The surface covered by the binder lies mostly on loops of the target, a HIT family protein from Bacteroidota. It takes in a proline-containing loop, the end of a helix and an acidic stretch next to a tyrosine. The binder is a 112-residue nanobody, and both chains are numbered sequentially, without an antibody numbering scheme. All structures and binding outcomes here are computed, not measured.

Target sequence: MSEMSVTCPFCNLKGEIEIICETENCIAFYDGFPVNPGHALVIPKRHIANYFELSCEEIQEMQIVLRRVKGIIDERYHPDGFNIGVNVNEAAGQSVFHVHMHLIPRYKDDVENPKGGVRGVIPHKQKY

Starting nanobody: EVQLVESGGGLVQAGGSLRLSCVASGIYPRGYVAAWYRQPPGNERDWVATINKSQTVLADSVKGRFTVSRDNAKNTLYLQMNSLEPEDTATYYCWDNSGQIWGQGTLVTVSS

A model of the two together, with the target as the first chain:
Amino acid sequence: MSEMSVTCPFCNLKGEIEIICETENCIAFYDGFPVNPGHALVIPKRHIANYFELSCEEIQEMQIVLRRVKGIIDERYHPDGFNIGVNVNEAAGQSVFHVHMHLIPRYKDDVENPKGGVRGVIPHKQKY
Amino acid sequence: EVQLVESGGGLVQAGGSLRLSCVASGIYPRGYVAAWYRQPPGNERDWVATINKSQTVLADSVKGRFTVSRDNAKNTLYLQMNSLEPEDTATYYCWDNSGQIWGQGTLVTVSS
């Protein structure tokens, strides 16, 4: 049981996956199940499940990587906006227990009513 | 019951052209954003082009050679590929954001 929790897919990325950006402690790559074209993940290299347990250095480095990835996505995909988010624990929909920050490109008219954005994590609460 | 079905692939000489089609079968409303991806042999799927209601965007590697278009009346997405090169050899997939689903793919082989 505990050994299966250490067979994390994000600890073993190497191979065919395209790496967008890599630093000493962080790595970014495209999500295999994209919400929109260019959907990327930014993760710490260290296996840690909870975003709030990252070190200050890790958080700062993830922010640097996020900005670099955003620039790459802008040049390649030309999105009109972004949503950024982290699912923390099962109650918030975390299914891989290695921190991953979603960078989700948005395109004009990709949904009918986008107002509210991340409020839509509870779908009937998106509108206000 | 509803699937995205790609067609139009095949073997073509370098410098040639192909037009790929992606038909959404059944009662499947296409989303507002659709895309073409390709998977070269032994590599992961790579983005080629995106189309929404007002604009199209092409990957730099195909800009000037490929064109993406949509016929909403036929529920069909197209990829016109001109000036093909061996590096364009891949299985081509369409994608649609209404259900975030992939088609089955159509193989394009470009020979030198």
């Amino acid at each position: 049981m505990s050994e299966m929790s250490v067979t994390c897919p994000f600890c073993n990325l190497k191979g065919e996956i395209e790496i967008i950006c890599e630093t000493e402690n962080c790595i970014a790559f495209y999500d295999g199940f994209p919400v929109n074209p260019g959907h990327a993940l930014v993760i710490p290299k260290r296996h840690i499940a909870n975003y709030f347990e990252l070190s200050c250095e890790e958080i700062q480095e993830m922010q640097i990587v996020l900005r670099r990835v955003k620039g790459i996505i802008d040049e390649r995909y030309h999105p009109d906006g972004f949503n950024i988010g982290v699912n923390v624990n099962e109650a918030a929909g975390q299914s891989v227990f290695h921190v991953h920050m979603h960078l989700i490109p948005r395109y004009k008219d990709d949904v009918e009513n986008p107002k509210g954005g991340v409020r839509g994590v509870i779908p009937h609460k998106q509108k206000y | 019951e509803v699937q995205l079905v790609e067609s139009g692939g095949g073997l073509v000489q370098a410098g040639g052209s192909l037009r790929l089609s992606c038909v959404a079968s059944g009662i499947y409303p296409r989303g507002y954003v659709a895309a073409w991806y390709r998977q070269p042999p032994g590599n992961e799927r790579d983005w080629v082009a995106t189309i929404n209601k007002s604009q199209t965007v092409l990957a730099d590697s195909v800009k000037g050679r490929f064109t993406v278009s949509r016929d909403n009346a036929k529920n069909t997405l197209y990829l016109q590929m001109n000036s093909l090169e061996p590096e364009d050899t891949a299985t081509y997939y369409c994608w649609d954001n209404s259900g975030q689903i992939w088609g089955q793919g159509t193989l394009v082989t470009v020979s030198s």

At the outset, CDR1 and CDR2 of the nanobody lie against target P37, H78, Y107, D109 and D110, while CDR3 meets target V35 to P37 and D110. In the framework, W47 rests on target R76 and Y77, and D46 forms a salt bridge with target R76. Every replacement is made in the nanobody, and each design is compared with the template, the best sequence up to that point.

## Design 1

N52K+S54L+Q55R+N97S alters CDR2 and CDR3. N52 grazes target D80 and Y107, Q55 grazes target H78, S54 has no steady partner, and N97 hydrogen-bonds to the target D110 backbone. The variant is predicted to associate less readily than the template. No reliable pose emerges, so the responsible replacement is unknown.

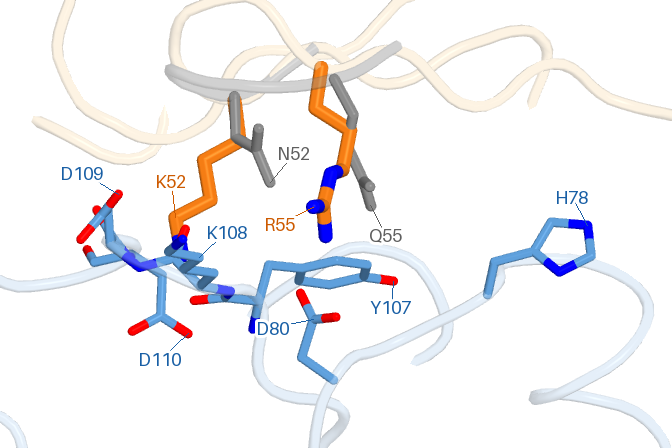
N52K and Q55R overlaid on the template pose near target H78, D80 and Y107, with old side chains gray, new ones orange and target residues blue. The close-ups each come from a single predicted structure, whose polar contacts are dashed; a bond that most other predictions lack is treated as absent in the text.

## Design 2

In V33L+Q55K, the CDR1 valine rests on target P37, Y107 and D110, and the glutamine only brushes target H78. Predicted binding improves, and this design becomes the template. L33 keeps Y107 and D110 while trading P37 for target N36. K55 lies against H78, hydrogen-bonds to its backbone and forms a salt bridge with target D80. The new charge pair plausibly helps, although the two replacements are not tested separately.

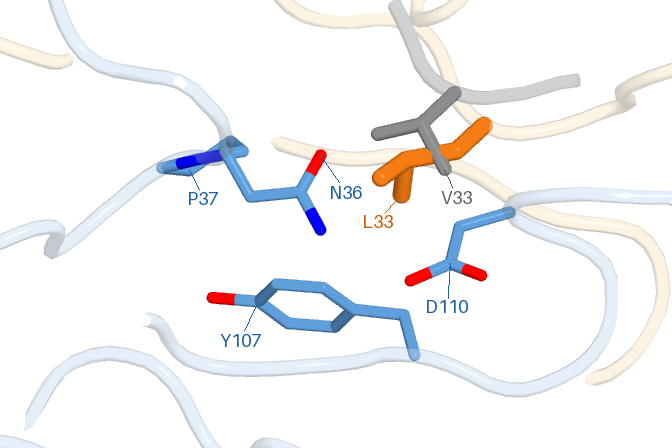
V33L among target N36, P37, Y107 and D110.

## Design 3

Y32G+N52R replaces a tyrosine lying on target D109 and an asparagine hydrogen-bonded to the target K108 backbone. Modelled with the target, the variant appears a much weaker binder and has no dependable pose. Glycine removes the ring's contact surface, and arginine may be too long for a site so near the target backbone.

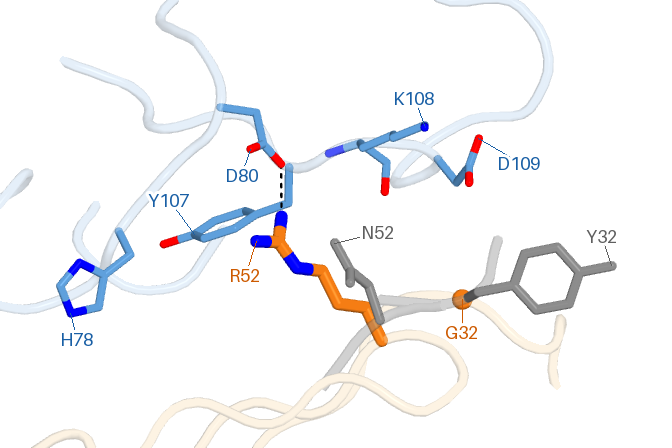
Y32G and N52R near target Y107, K108 and D109.

## Design 4

Y32F+N52Y changes the same two residues, which touch target D109 and K108 respectively. Association is predicted to be far poorer than for the template, and the binder cannot be placed with confidence. Phenylalanine lacks only a hydroxyl, so the bulky ring at 52 is perhaps the likelier cause.

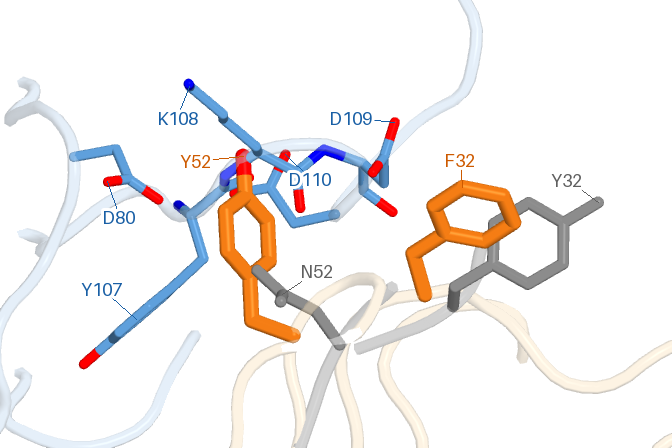
Y32F and N52Y overlaid on the template pose near target Y107 to D110.

## Design 5

Of the residues replaced in R30K+G31F+L33D+S54V, L33 sits against target N36, Y107 and D110, S54 skims target K108, and the others lack stable contacts. Computed binding worsens sharply, leaving no trustworthy pose. Aspartate at 33 would put a negative charge beside D110 in place of a nonpolar contact, which may account for part of the loss.

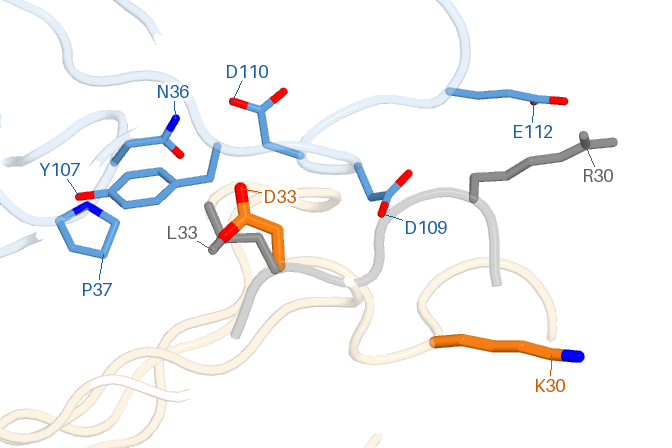
L33D and R30K overlaid on the template pose near target Y107, D110 and E112.

## Design 6

A35M+S54R+W95F+Q100R includes the CDR3 tryptophan that covers target V35, N36 and P37. Binder A35, S54 and Q100 lightly touch target P37, K108 and F33, respectively. The modelled variant is a far weaker binder, with an uncertain placement. A smaller ring at 95 may cover the loop less well, though any of the three enlarged side chains could also interfere.

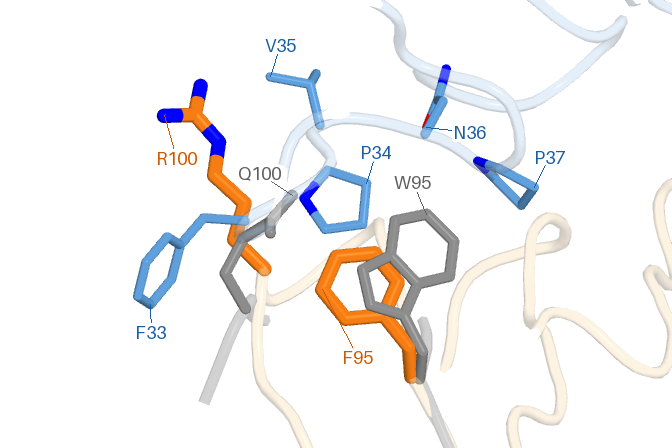
W95F and Q100R overlaid on the template pose beside target F33 to P37.

## Design 7

In R30K+A34M+N97G+S98T, only N97 has a steady target contact, lying against D110 and hydrogen-bonding to its backbone. The variant is expected to associate much less readily, and no convincing pose is found. Glycine might make CDR3 too flexible, but the contacts do not establish a cause.

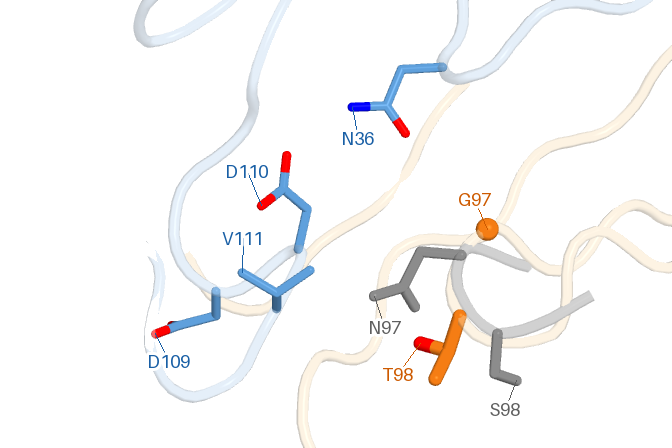
N97G and S98T near target N36, D110 and V111.

## Design 8

Y28T+G31P replaces two CDR1 residues that make no lasting contact with the target. Predicted binding improves, and both replacements are carried forward. T28 stays off the interface, whereas P31 settles against target D109, V111 and E112, and binder Y32 leaves D109. Proline restricts the backbone, so it may favor a loop shape that suits this acidic stretch.

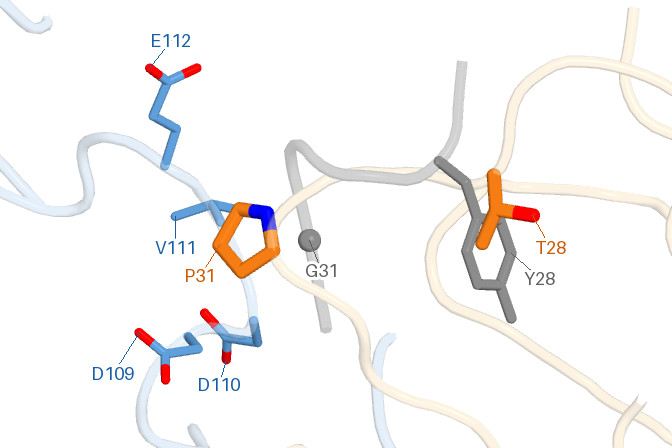
G31P and Y28T beside target D109 to E112.

## Design 9

L33A+W95L shrinks the side chains resting on target Y107 (L33) and on target N36 and P37 (W95). The variant is modelled as a much weaker binder and lacks a reliable pose. Both replacements remove nonpolar surface, probably leaving the target tyrosine and proline poorly covered.

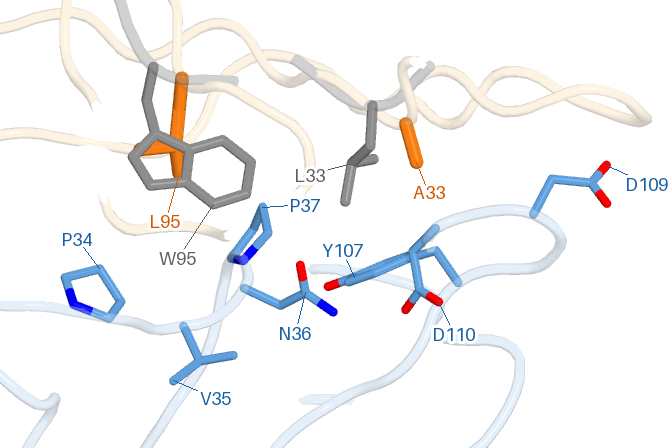
L33A and W95L near target N36, P37 and Y107.

## Design 10

In P29Y+N52T, the proline has no stable partner and the asparagine hydrogen-bonds to the target K108 backbone. The variant is predicted to associate more readily and becomes the template. T52 keeps that bond and adds contact with target D109 and D110, suggesting that a short hydroxyl-bearing side chain fits well. Y29 makes no steady contact, yet CDR1 rearranges. P31 leaves the target, while Y32 now lies on target D110 and V111 and hydrogen-bonds to target E112. Either replacement could underlie the gain.

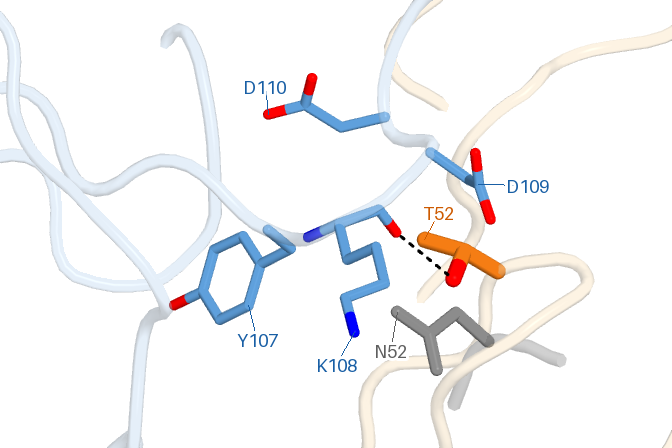
N52T beside target Y107 to D110.

## Design 11

S54G+V57P replaces a serine hydrogen-bonded to target D109 and the K108 backbone, and a valine resting on target H78. Computed binding is much worse. G54 loses both bonds, and binder Y32 loses its hold on target D110 to E112. P57 touches target Y77 as well as H78, and binder K53 gains a salt bridge with D109, but these additions apparently do not compensate.

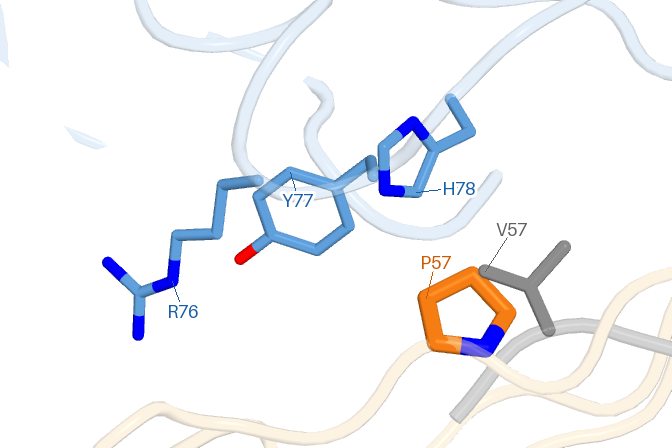
V57P beside target R76, Y77 and H78.

## Design 12

Y32F+L33Y+T52I+S54R changes four interface residues. Y32 engages target D110 to E112, L33 lies on target P37, Y107 and D110, and T52 and S54 both hydrogen-bond to the target K108 backbone. In the model this is a far weaker binder, without a credible pose. Three hydrogen-bonding hydroxyls disappear as three side chains grow, so lost bonds and crowding are both plausible.

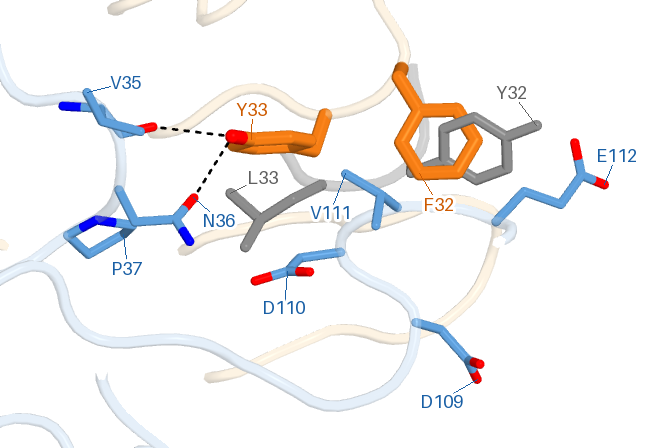
L33Y and Y32F near target P37, D110 and E112.

## Design 13

T52V+N97H replaces residues hydrogen-bonded to the target backbone at K108 and D110, respectively. Predicted association falls far below that of the template. H97 keeps its bond and adds one to target N36. V52 touches target Y107 and D109 but loses the K108 bond, and the bonds from binder Y32 to target E112 and binder S54 to target D109 also vanish. Valine resembles threonine in shape, which points to the missing hydroxyl, although histidine may contribute.

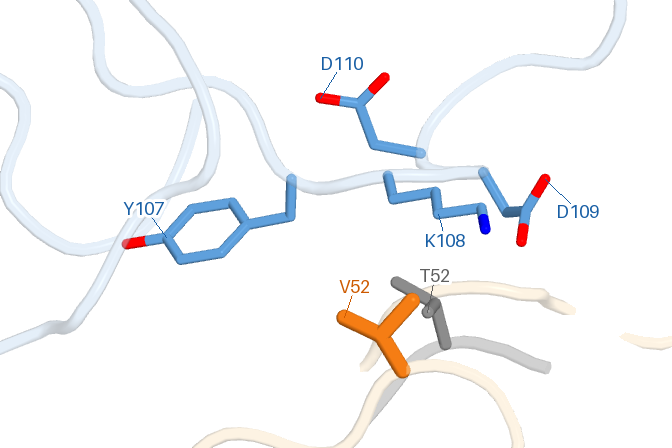
T52V beside target Y107 to D110.

## Design 14

In L33I+T50I+K55L+V57I, L33 and T50 both touch target P37, K55 and V57 touch target H78, and K55 also pairs with target D80. Predicted binding drops steeply. All four new side chains contact target Y107, but L55 loses the salt bridge and the H78 backbone bond, I57 leaves H78, and I33 leaves P37. Nonpolar contact around Y107 seems a poor substitute for those interactions.

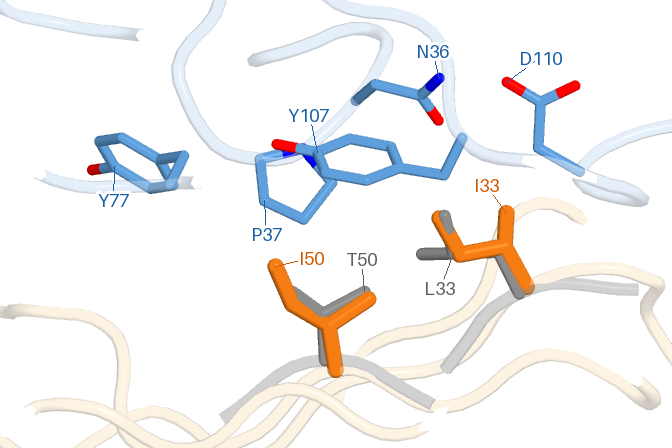
L33I and T50I near target P37, Y107 and D110.

## Design 15

Y32W+T50Y+K55R+N97D replaces the binder's hydrogen-bond partners for target E112 (Y32), H78 (K55) and D110 (N97), along with T50, which rests on target P37. The modelled complex suggests a much weaker binder. R55 preserves the salt bridge with target D80, and Y50 gains bonds to the target backbone at Y77 and H78. However, W32 loses the E112 bond, binder V57 leaves H78, and D97 merely grazes D110. The lost contacts and an extra negative charge near D110 may outweigh the gains.

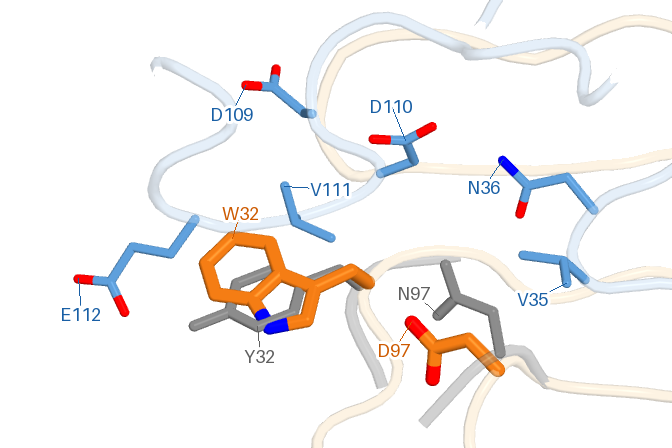
Y32W and N97D near target D110, V111 and E112.

## Design 16

In P31I+A34M+N97A+Q100G, the first two residues have no steady target contact, N97 bonds to the target D110 backbone, and Q100 brushes target F33 and P34. The variant is predicted to associate more readily and is adopted as the template. Among the new residues, only A97 touches the target, lightly, at V35 and N36, so the N97 bond is apparently dispensable. Elsewhere, binder R30 gains a salt bridge with target E112, T50 reaches target Y107 and S54 lies against target K108, while binder E44 leaves target I17. The benefit is probably indirect and cannot be assigned to one replacement.

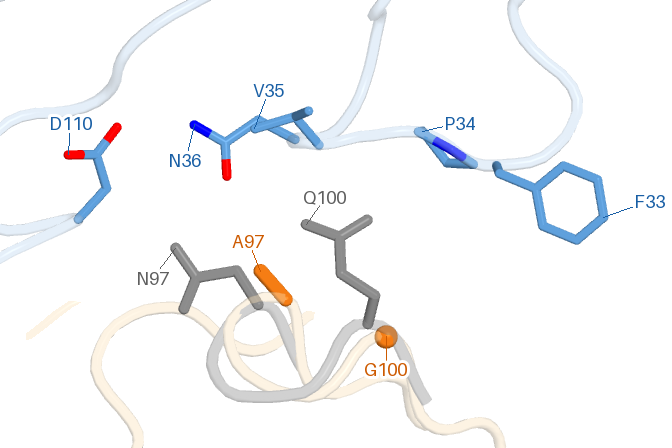
N97A and Q100G near target F33 to N36 and D110.

## Design 17

L33Q+T52R replaces the leucine on target P37, Y107 and D110 and the threonine nestled against target K108 to D110. Computed binding is far worse, with no dependable pose. Glutamine brings a polar group to a largely nonpolar contact, and arginine probably overfills position 52 despite the acidic target residues nearby.

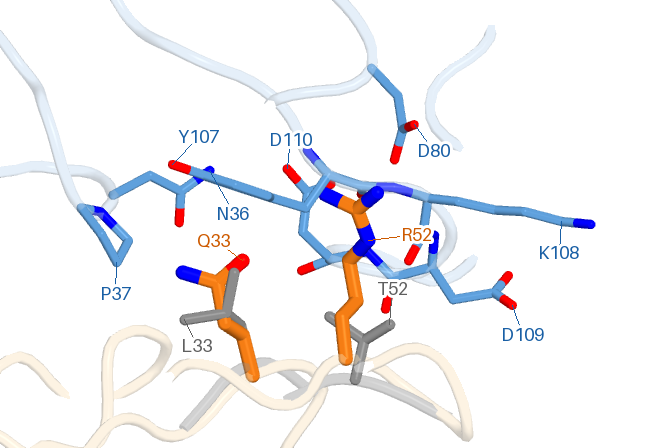
L33Q and T52R overlaid on the template pose near target P37 and Y107 to D110.

## Design 18

Y32L+L33V shortens the tyrosine spanning target D110 to E112 and the leucine touching target P37, Y107 and D110. The variant is modelled as a much weaker binder. L32 reaches only target D109 and V33 only D110, while binder T50 loses Y107. The smaller pair apparently cannot span this surface, and leucine offers no hydrogen bond to E112.

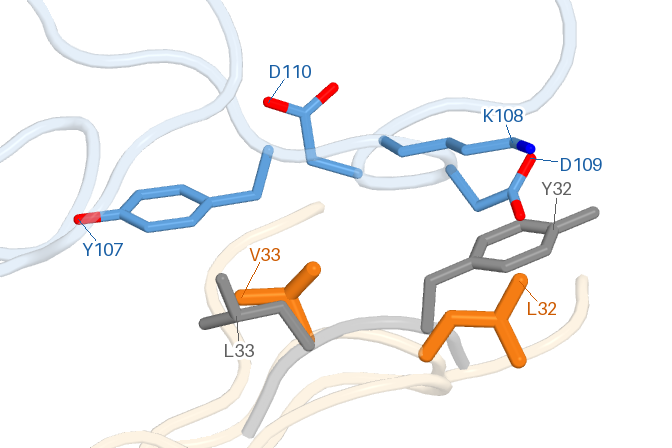
Y32L and L33V near target Y107 to D110, with the template overlaid on the variant's pose.

## Design 19

T52Q+K53V changes two residues touching target D109, of which T52 also bonds to the target K108 backbone. Association is expected to be far poorer, and the pose is unresolved. Glutamine may be too long to reproduce the threonine bond, and valine removes a positive charge beside the acidic loop.

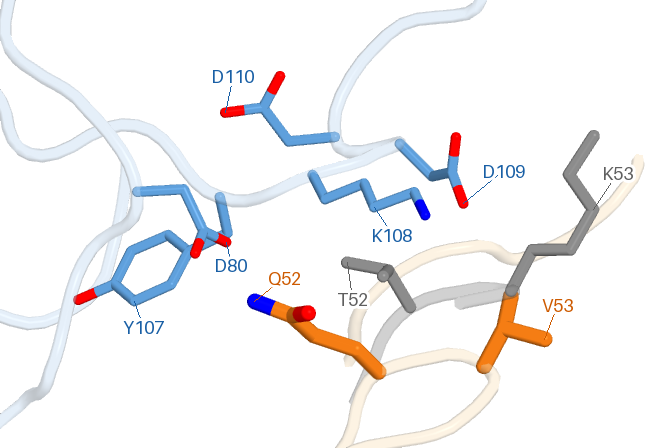
T52Q and K53V overlaid on the template pose near target Y107 to D110.

## Final sequence and target preferences

The best sequence overall is design 16, which differs from the start by Y28T+P29Y+G31I+V33L+A34M+N52T+Q55K+N97A+Q100G. It is predicted to bind far better than the starting nanobody, and its interface is modelled with confidence.

Final nanobody: EVQLVESGGGLVQAGGSLRLSCVASGITYRIYLMAWYRQPPGNERDWVATITKSKTVLADSVKGRFTVSRDNAKNTLYLQMNSLEPEDTATYYCWDASGGIWGQGTLVTVSS

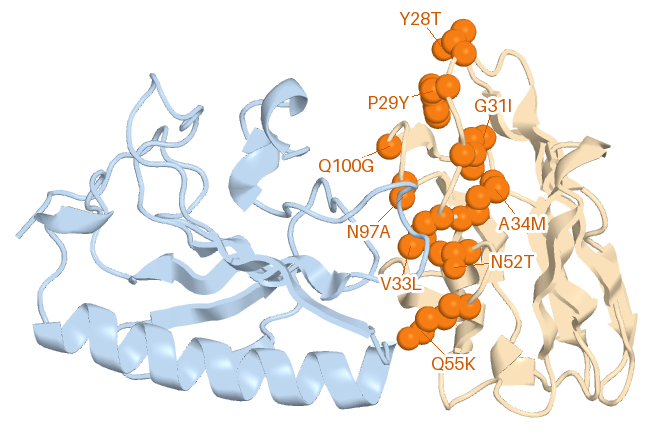
The whole final complex, with the target pale blue, the binder pale orange and side chains that differ from the start as orange spheres.

Along target K108 to E112, the predictions favor hydroxyl-bearing binder residues: threonine at 52 for the K108 backbone, serine at 54 for D109, and tyrosine at 32 for E112. Around target P37 and Y107, they favor leucine at 33, supported by T50, with binder W47 and W95 also covering P37. Binder V57 rests on target H78. Charges are favored where they have a partner, with binder K55 at target D80, binder R30 at target E112 and binder D46 at target R76.

The predictions disfavor long or purely nonpolar side chains at binder position 52, polar or very small ones at 33, loss of the tyrosine at 32, and smaller residues at 95. Added positive charge is not enough simply because the target loop is acidic. Since every design combines replacements, these preferences are inferred from recurring patterns, and none is isolated by a single change.